Designing a minibinder against 2-amino-4-hydroxy-6-hydroxymethyldihydropteridine diphosphokinase

The target is this enzyme from the Terrabacteria group: MNRDLAYVALGSNLGDPLQQLRLAVQKLRRLGEVAARSSLYRSPAQGGPPGQPDYLNAVVALDPFPPYRSPLELLGALLAIEQEAGRVRRIRWEARTLDLDLLAMGSRILNSPELTLPHPRMMERAFVLAPLGEIAPDWRHPETGVGVKEALISLDQSWLERTTLGWE

The starting binder is a 70-residue miniprotein: MEDDDRLDENFSEETRIRLLRILLRAVGYDEARLAAGGSDMGPDDRERILDKITRRLRFIEALARALARQ

Predicted starting complex, target first:
């Protein structure tokens, strides 16, 4: 009846980040229906020397299949996908690997040792809020009521670029 | 606004053991990223990895406690 979409943040600056994100979404389709995919956003690596690889970031909305409607089962599956990507190139010591973060599942609030939902750092991250706001412009934090657009305005996003890169 | 979602329906022993194995390996990879990053890693990236490690260690502890109860 009332399905809770899971919002998953994706990030990579590993060798071929576009390929990494495309592969990650392909694997996410085994966990549920991909109801929406944001544009791919580019940002510089923070705080490092010049010439470091840029990040690509995105958010997808996932409608999980039954085992993955459980937050723990979904989190475990996301961790498995992330871990597989970490060993693909044997060059991971020079670049960052795939990051998958569970941001929210509907309006659920979880404050357990296993999992905090919504993600405790999401409202501080322009590279999360910009793509989330693209696909879920009416999303509000269930605990505070703060909207994604309102939160994004308060962040420095001057370095964040919405790209024209495609998922296929 | 109540915290009424429970995780107990998905607390099978088999699932907990599987997740524990996955999490221990994930922490190991994140520690290796910290060690290899050196001067290449900016403070925001370092903090993100440390945050992931901390959250995964809490998860590991919770799984271990649940398994120890029965």
């Amino acid at each position: 009846m009332n399905r809770d979409l899971a919002y998953v943040a994706l990030g990579s600056n590993l060798g071929d980040p576009l390929q990494q994100l495309r592969l990650a979404v392909q694997k996410l389709r085994r966990l549920g229906e991909v109801a929406a995919r944001s544009s791919l956003y580019r940002s510089p690596a923070q705080g490092g020397p010049p010439g470091q690889p840029d990040y690509l970031n995105a958010v997808v909305a996932l409608d999980p299949f039954p085992p993955y409607r459980s937050p723990l089962e979904l989190l475990g599956a996301l961790l498995a996908i992330e871990q597989e990507a970490g060993r693909v190139r044997r060059i991971r010591w020079e670049a960052r690997t795939l990051d998958l973060d569970l941001l929210a599942m509907g309006s659920r609030i979880l404050n357990s040792p296993e999992l905090t939902l919504p993600h405790p750092r999401m409202m501080e991250r322009a590279f999360v809020l910009a793509p989330l706001g693209e696909i879920a412009p009416d999303w509000r934090h269930p605990e505070t009521g703060v909207g994604v657009k309102e939160a994004l305005i308060s962040l420095d996003q001057s370095w964040l670029e919405r790209t024209t890169l495609g998922w296929e | 606004m109540e915290d009424d979602d429970r995780l107990d329906e998905n607390f099978s022993e088999e699932t907990r053991i599987r997740l524990l194995r996955i999490l221990l390996r994930a922490v190991g990879y994140d520690e290796a990223r910290l060690a290899a990053g050196g001067s290449d890693m900016g403070p925001d990236d370092r903090e993100r990895i440390l945050d992931k490690i901390t959250r995964r260690l809490r998860f590991i502890e919770a799984l271990a406690r649940a398994l120890a109860r029965q």

All structures and binding effects described here are computed predictions, not measurements.

The first variant changes Arg55→Ile in the binder's third helix. The starting design has no reliable placement on the target, so the arginine has no assignable partners. Due to Arg55→Ile, the predicted interaction is undermined. The variant's placement is equally uncertain, leaving no contacts to explain the loss, and the start remains the running best.

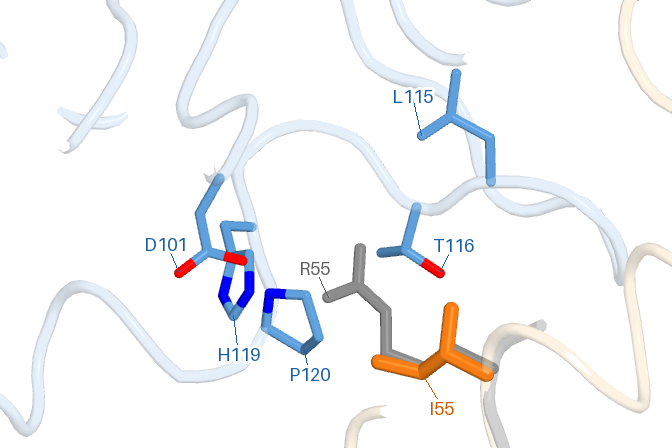
Arg55→Ile near target Asp101, His119 and Pro120, with the old side chain gray, the new one orange and target residues blue. The close-ups each come from a single predicted structure, whose polar contacts are dashed; the text counts only contacts that most of the models share.

Asp5→Ala removes a charge from the binder's first helix, again with no known partner. This variant is expected to show binding on par with the running best. It still finds no dependable position on the target, and the change is not kept.

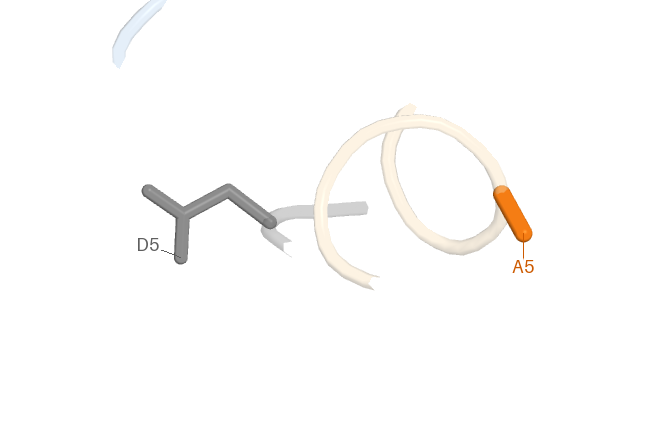
Asp5→Ala, with the old binder laid onto the new pose and no target residue close enough to draw.

Phe59→Ala trims an aromatic ring from the third helix, whose contacts are so far undefined. According to the prediction, this variant binds the target better than the running best, and it takes over that role. The binder now has a credible pose, with Ala59 resting against target Glu114 and forming a backbone-to-backbone hydrogen bond with target Pro113. A small side chain probably lets the helix come close enough to this loop for the main chains to meet.

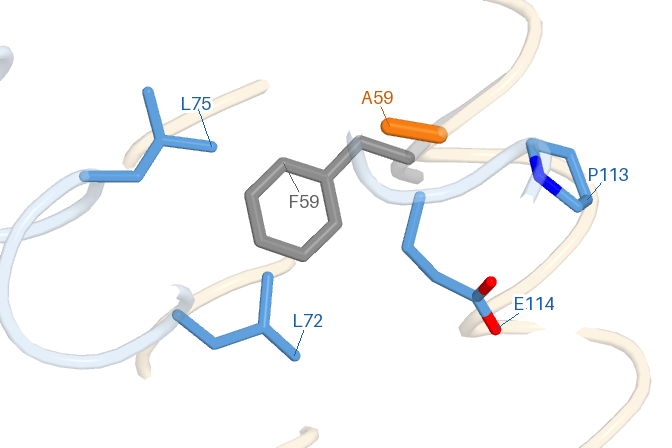
Phe59→Ala beside target Leu72, Leu75, Pro113 and Glu114.

Asp44→Phe, early in the third helix, replaces an acid that lies against target Gln46. What it does to predicted binding is strengthen it, so it is carried forward. Phe44 meets target Phe127, and pairing the rings plausibly buries greasy surface that an aspartate would suit poorly. Binder Ile22 loses contact with target Gly76, but a like-charge approach between binder Arg48 and target Arg125 also disappears, which may help.

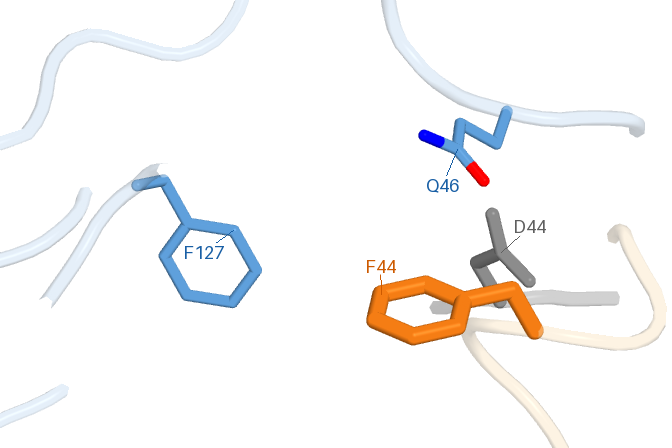
Asp44→Phe with target Gln46 and Phe127.

Asp5→Ile alters a first-helix residue that now just grazes target Arg108. Due to this change, the modelled interaction is weakened, and Asp5 stays. The isoleucine only brushes target Ile109, so it seems to gain little useful burial. Such marginal contacts do not clearly account for the loss.

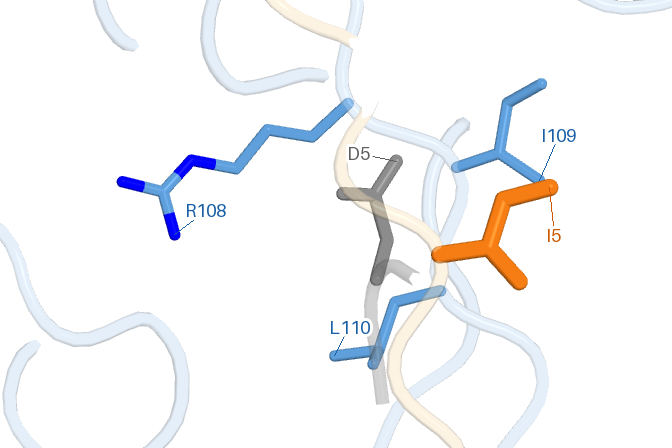
Asp5→Ile near target Arg108, Ile109 and Leu110.

Leu19→Ile and Arg25→Pro come together in the second helix, where the leucine sits against target Leu72 and the arginine skims target Gln83. The variant is expected to bind more weakly than the running best and is dropped. Both new residues keep the same partners. Proline within a helix removes a backbone hydrogen bond and is the natural suspect, but neither change is tested alone.

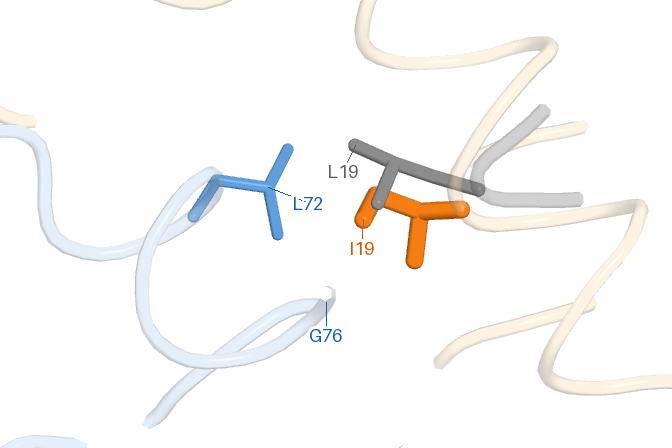
Leu19→Ile beside target Leu72 and Gly76.

Asp4→Ser and Asp8→Leu replace first-helix acids that have no lasting contact with the target. According to the prediction, this variant binds better than the running best, and both changes are kept. Ser4 settles against target Ser112, and Leu8 against target Leu72 and Glu114. Added nonpolar contact and less negative charge near that glutamate could each contribute, so the credit belongs to the pair.

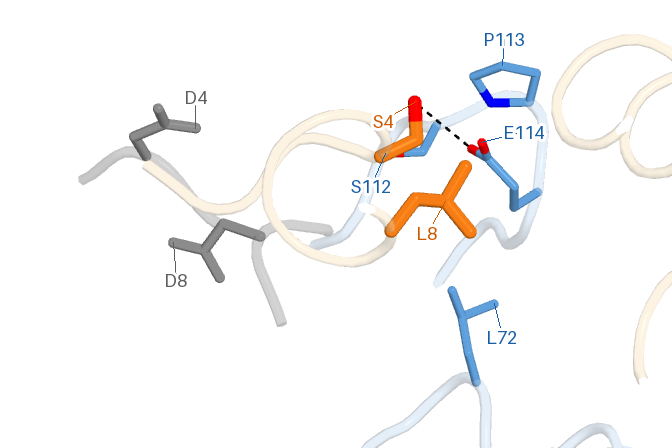
Asp8→Leu and Asp4→Ser with target Leu72, Ser112, Pro113 and Glu114, the old binder laid onto the new pose.

Gly42→Ser sits in the loop before the third helix, where the glycine lightly touches target Gln46, Gly47 and Gly48. The change leaves predicted binding about as it is and is not adopted. The serine hydrogen-bonds to the backbone of target Gln46, but such a bond may do little more than replace one to water.

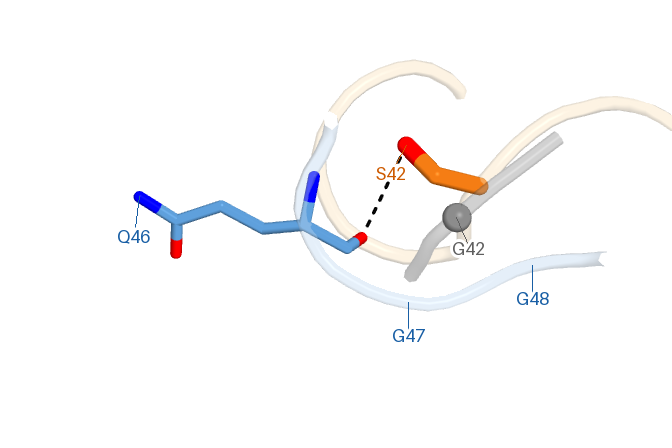
Gly42→Ser beside target Gln46, Gly47 and Gly48.

Arg6→Ser shortens a first-helix side chain with no persistent target partner. Due to this change, the predicted interaction is reinforced, and the variant becomes the running best. Ser6 has no regular partner either, but binder Leu7 now reaches target Leu72, and binder Tyr29 lies against target Gly86. The benefit appears indirect, perhaps through a small shift in how the binder sits.

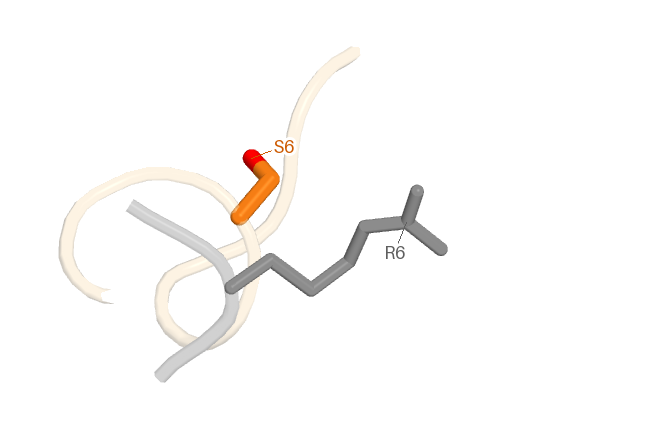
Arg6→Ser, with no target residue close enough to draw.

Ile22→Leu is paired with Arg56→Tyr. Ile22, in the second helix, covers target Gly76 and Leu79 and has a backbone hydrogen bond to target Gln83, while Arg56, in the third, only grazes target Leu79. The variant is expected to show weaker binding than the running best and is set aside.

Leu22 keeps those contacts and adds target Ala80, and Tyr56 leans on target Leu79. Binder Leu19, Glu47 and Arg55 gain contacts with target Leu72, Arg121 and His119, respectively. However, binder Tyr29 leaves target Gly86, and binder Asp45 loses its hydrogen bond to target Tyr55. These losses may outweigh the gains, though neither change can be singled out.

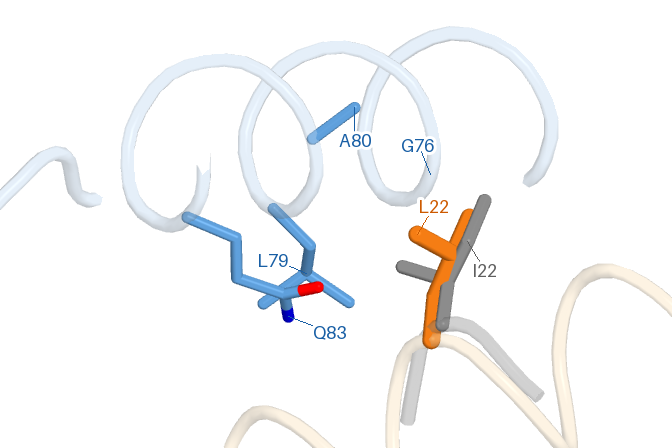
Ile22→Leu among target Gly76, Leu79, Ala80 and Gln83.

Gly42→Ser returns alongside Lys52→Arg. The glycine skims the target's Gln46 to Gly48 loop, and the third-helix lysine forms salt bridges with target Glu82, Asp99 and Asp101. According to the prediction, this variant binds worse than the running best, so neither change is kept. Ser42 again bonds to the backbone of target Gln46 and Arg52 retains the salt bridges, but binder Leu7 slips from target Leu72 and Leu110 to Pro71. Since the serine alone made little difference on an earlier design, suspicion falls on the arginine.

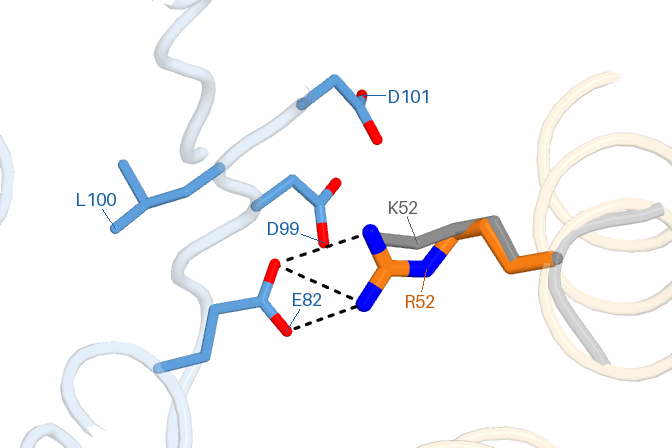
Lys52→Arg with target Glu82, Asp99, Leu100 and Asp101.

Asp3→Glu, at a loop position with no stable target contact, is next combined with Lys52→Arg at the same acidic cluster. What the pair does to predicted binding is weaken it greatly, and it is discarded. Glu3 finds no partner and Arg52 keeps the bridges, while binder Leu23 comes away from target Leu79. Arginine is common to both weakened variants, suggesting that its broader head fits the cluster less well than lysine, although it is never tested alone.

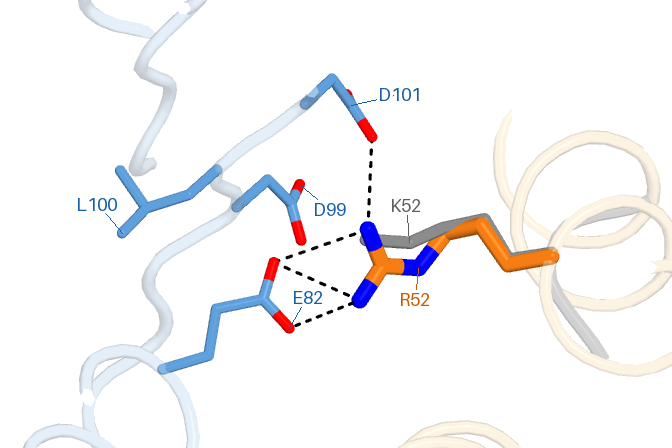
Lys52→Arg, here from the Asp3→Glu variant, facing target Glu82, Asp99 and Asp101.

Ala62→Lys lengthens a third-helix residue that nestles against target Pro113 and Glu114. Due to this change, the modelled interaction is severely undermined, and Ala62 stays. The binder can no longer be placed reliably. Although lysine might in principle pair with the glutamate, there is probably too little room for it where the helix meets this loop.

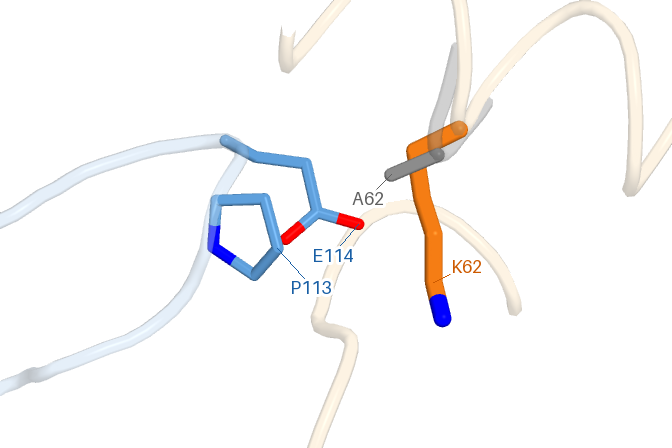
Ala62→Lys beside target Pro113 and Glu114.

Pro43→Ser alters the start of the third helix, where the proline rests on target Gly47. The variant is expected to bind on par with the running best and is not taken up. Ser43 only brushes target Gln46, Gly47 and Gly48, and binder Leu23 loses target Leu79. The proline's contact therefore seems dispensable.

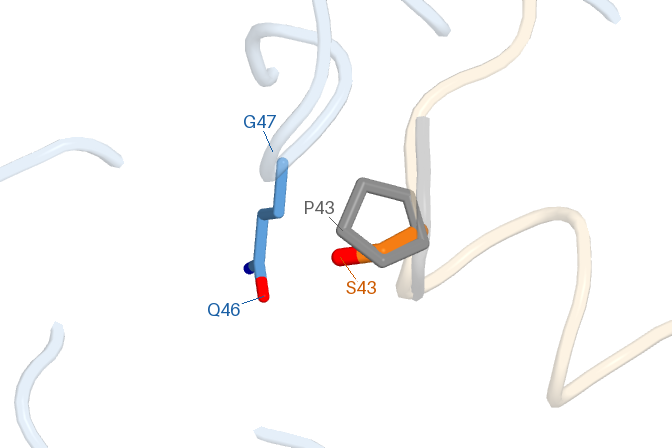
Pro43→Ser near target Gln46 and Gly47.

Arg56→Ala removes most of a third-helix side chain that makes only glancing contact with target Leu79. According to the prediction, this variant binds far worse than the running best, so Arg56 is retained. Ala56 has no consistent target partner, but losing so slight a contact hardly explains the drop. The arginine may support the binder's own structure or charge balance, which would also fit the weaker variant carrying tyrosine here.

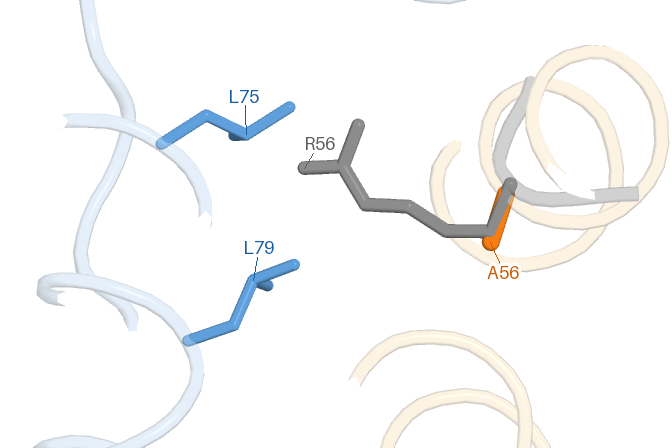
Arg56→Ala near target Leu75 and Leu79.

Asp45→Ala changes a third-helix acid that both lies against target Tyr55 and hydrogen-bonds to it. What this does to predicted binding is weaken it sharply, and the change is rejected. Ala45 scarcely reaches the tyrosine. Binder Phe44 loses target Phe127, and binder Arg48 shifts onto that ring, giving up its salt bridge with target Asp99. Binder Arg25 also ends up near the like-charged target Arg87. The aspartate apparently holds a wider network in place.

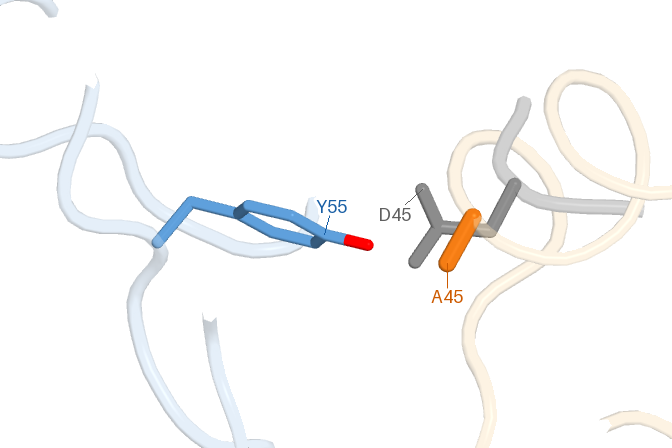
Asp45→Ala beside target Tyr55.

Asp5→Pro revisits the first helix, where the aspartate now has no enduring target contact. With this change, the predicted interaction is essentially undisturbed, and the running best stands. Pro5 makes a backbone hydrogen bond to target Ser112, while binder Ser6 and the backbone of binder Leu7 bond to target Glu114. Binder Ala59 loses its main-chain bond to target Pro113, so the gains and the loss may roughly cancel.

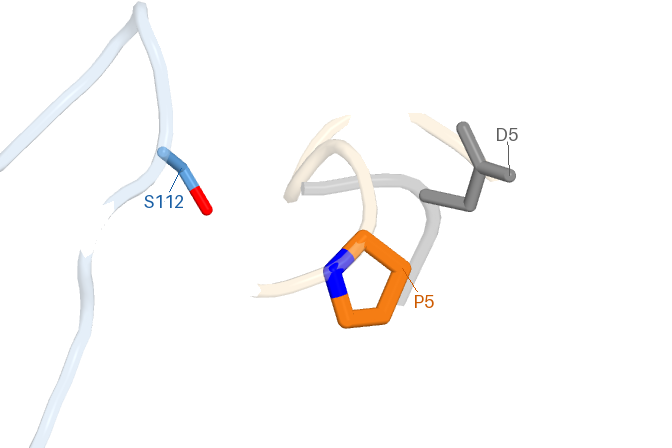
Asp5→Pro beside target Ser112.

Phe11→Leu and Tyr29→Ser remove aromatic rings together. Phe11, in the loop after the first helix, covers target Leu72 and Glu73. Tyr29, in the second helix, lies on target Gly86 and hydrogen-bonds to the backbone of target Leu98. The variant is expected to bind more weakly than the running best and is not kept. Leu11 holds only target Leu72, and Ser29 merely grazes target Gln83. Binder Leu7 loses target Leu72, and binder Ile22 trades target Gly76 for Ala80. The smaller side chains probably cover too little surface, though their separate effects are unknown.

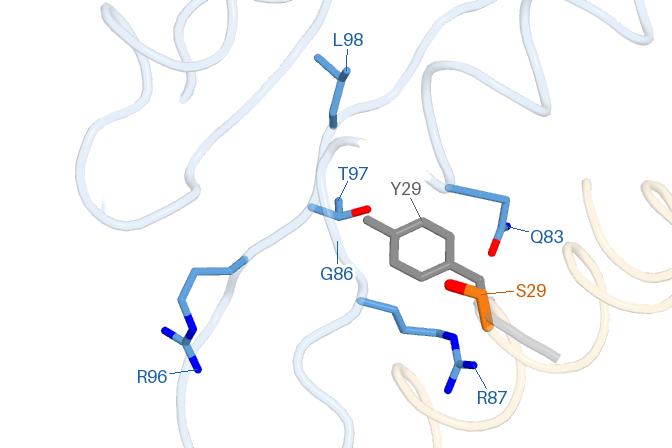
Tyr29→Ser among target Gln83, Gly86, Arg87, Arg96, Thr97 and Leu98.

The best design overall carries Asp4→Ser, Arg6→Ser, Asp8→Leu, Asp44→Phe and Phe59→Ala. It is predicted to bind far better than the start, with a confidently modelled interface.

Its sequence is: MEDSDSLLENFSEETRIRLLRILLRAVGYDEARLAAGGSDMGPFDRERILDKITRRLRAIEALARALARQ

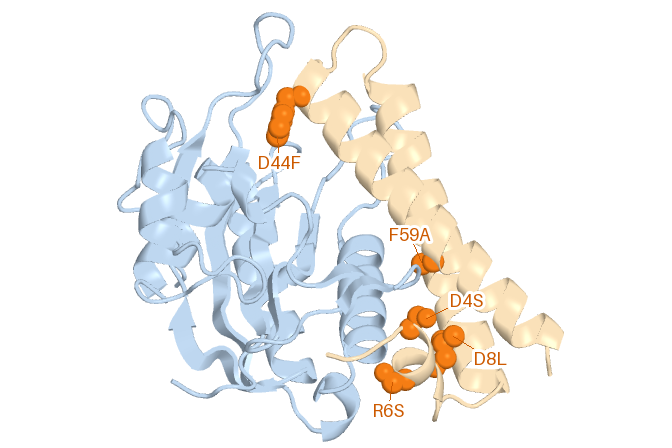
The whole final complex, with the target pale blue, the binder pale orange and side chains that differ from the start as orange spheres.

Against this target, the predictions favor small residues at binder positions 59 and 62, where the third helix approaches target Pro113 and Glu114. They favor an aromatic at binder position 44 against target Phe127, and an aspartate at 45 to hydrogen-bond with target Tyr55.

The best model also meets the target's charges with opposite ones. Binder Lys52 faces target Glu82, Asp99 and Asp101, and binder Arg33 and Arg48 share target Asp99. Binder Asp51 pairs with target Arg121, and binder Arg18 with target Glu73. Binder Arg55 hydrogen-bonds to target His119. Nonpolar binder residues cover the target helix, with Leu7 and Phe11 on target Leu72, and Ile22, Leu23 and Ala26 on target Leu79, while binder Tyr29 reaches the backbone of target Leu98. Many of these contacts are never tested individually.

In the binder's first helix, the predictions prefer serine at 6 and the combination of serine at 4 with leucine at 8. They disfavor bulk at 59 or 62, isoleucine at 5 or 55, and alanine in place of Asp45 or Arg56. On the less certain evidence of paired changes, they also argue against arginine at 52, proline within the second helix, and shrinking the aromatics at 11 and 29.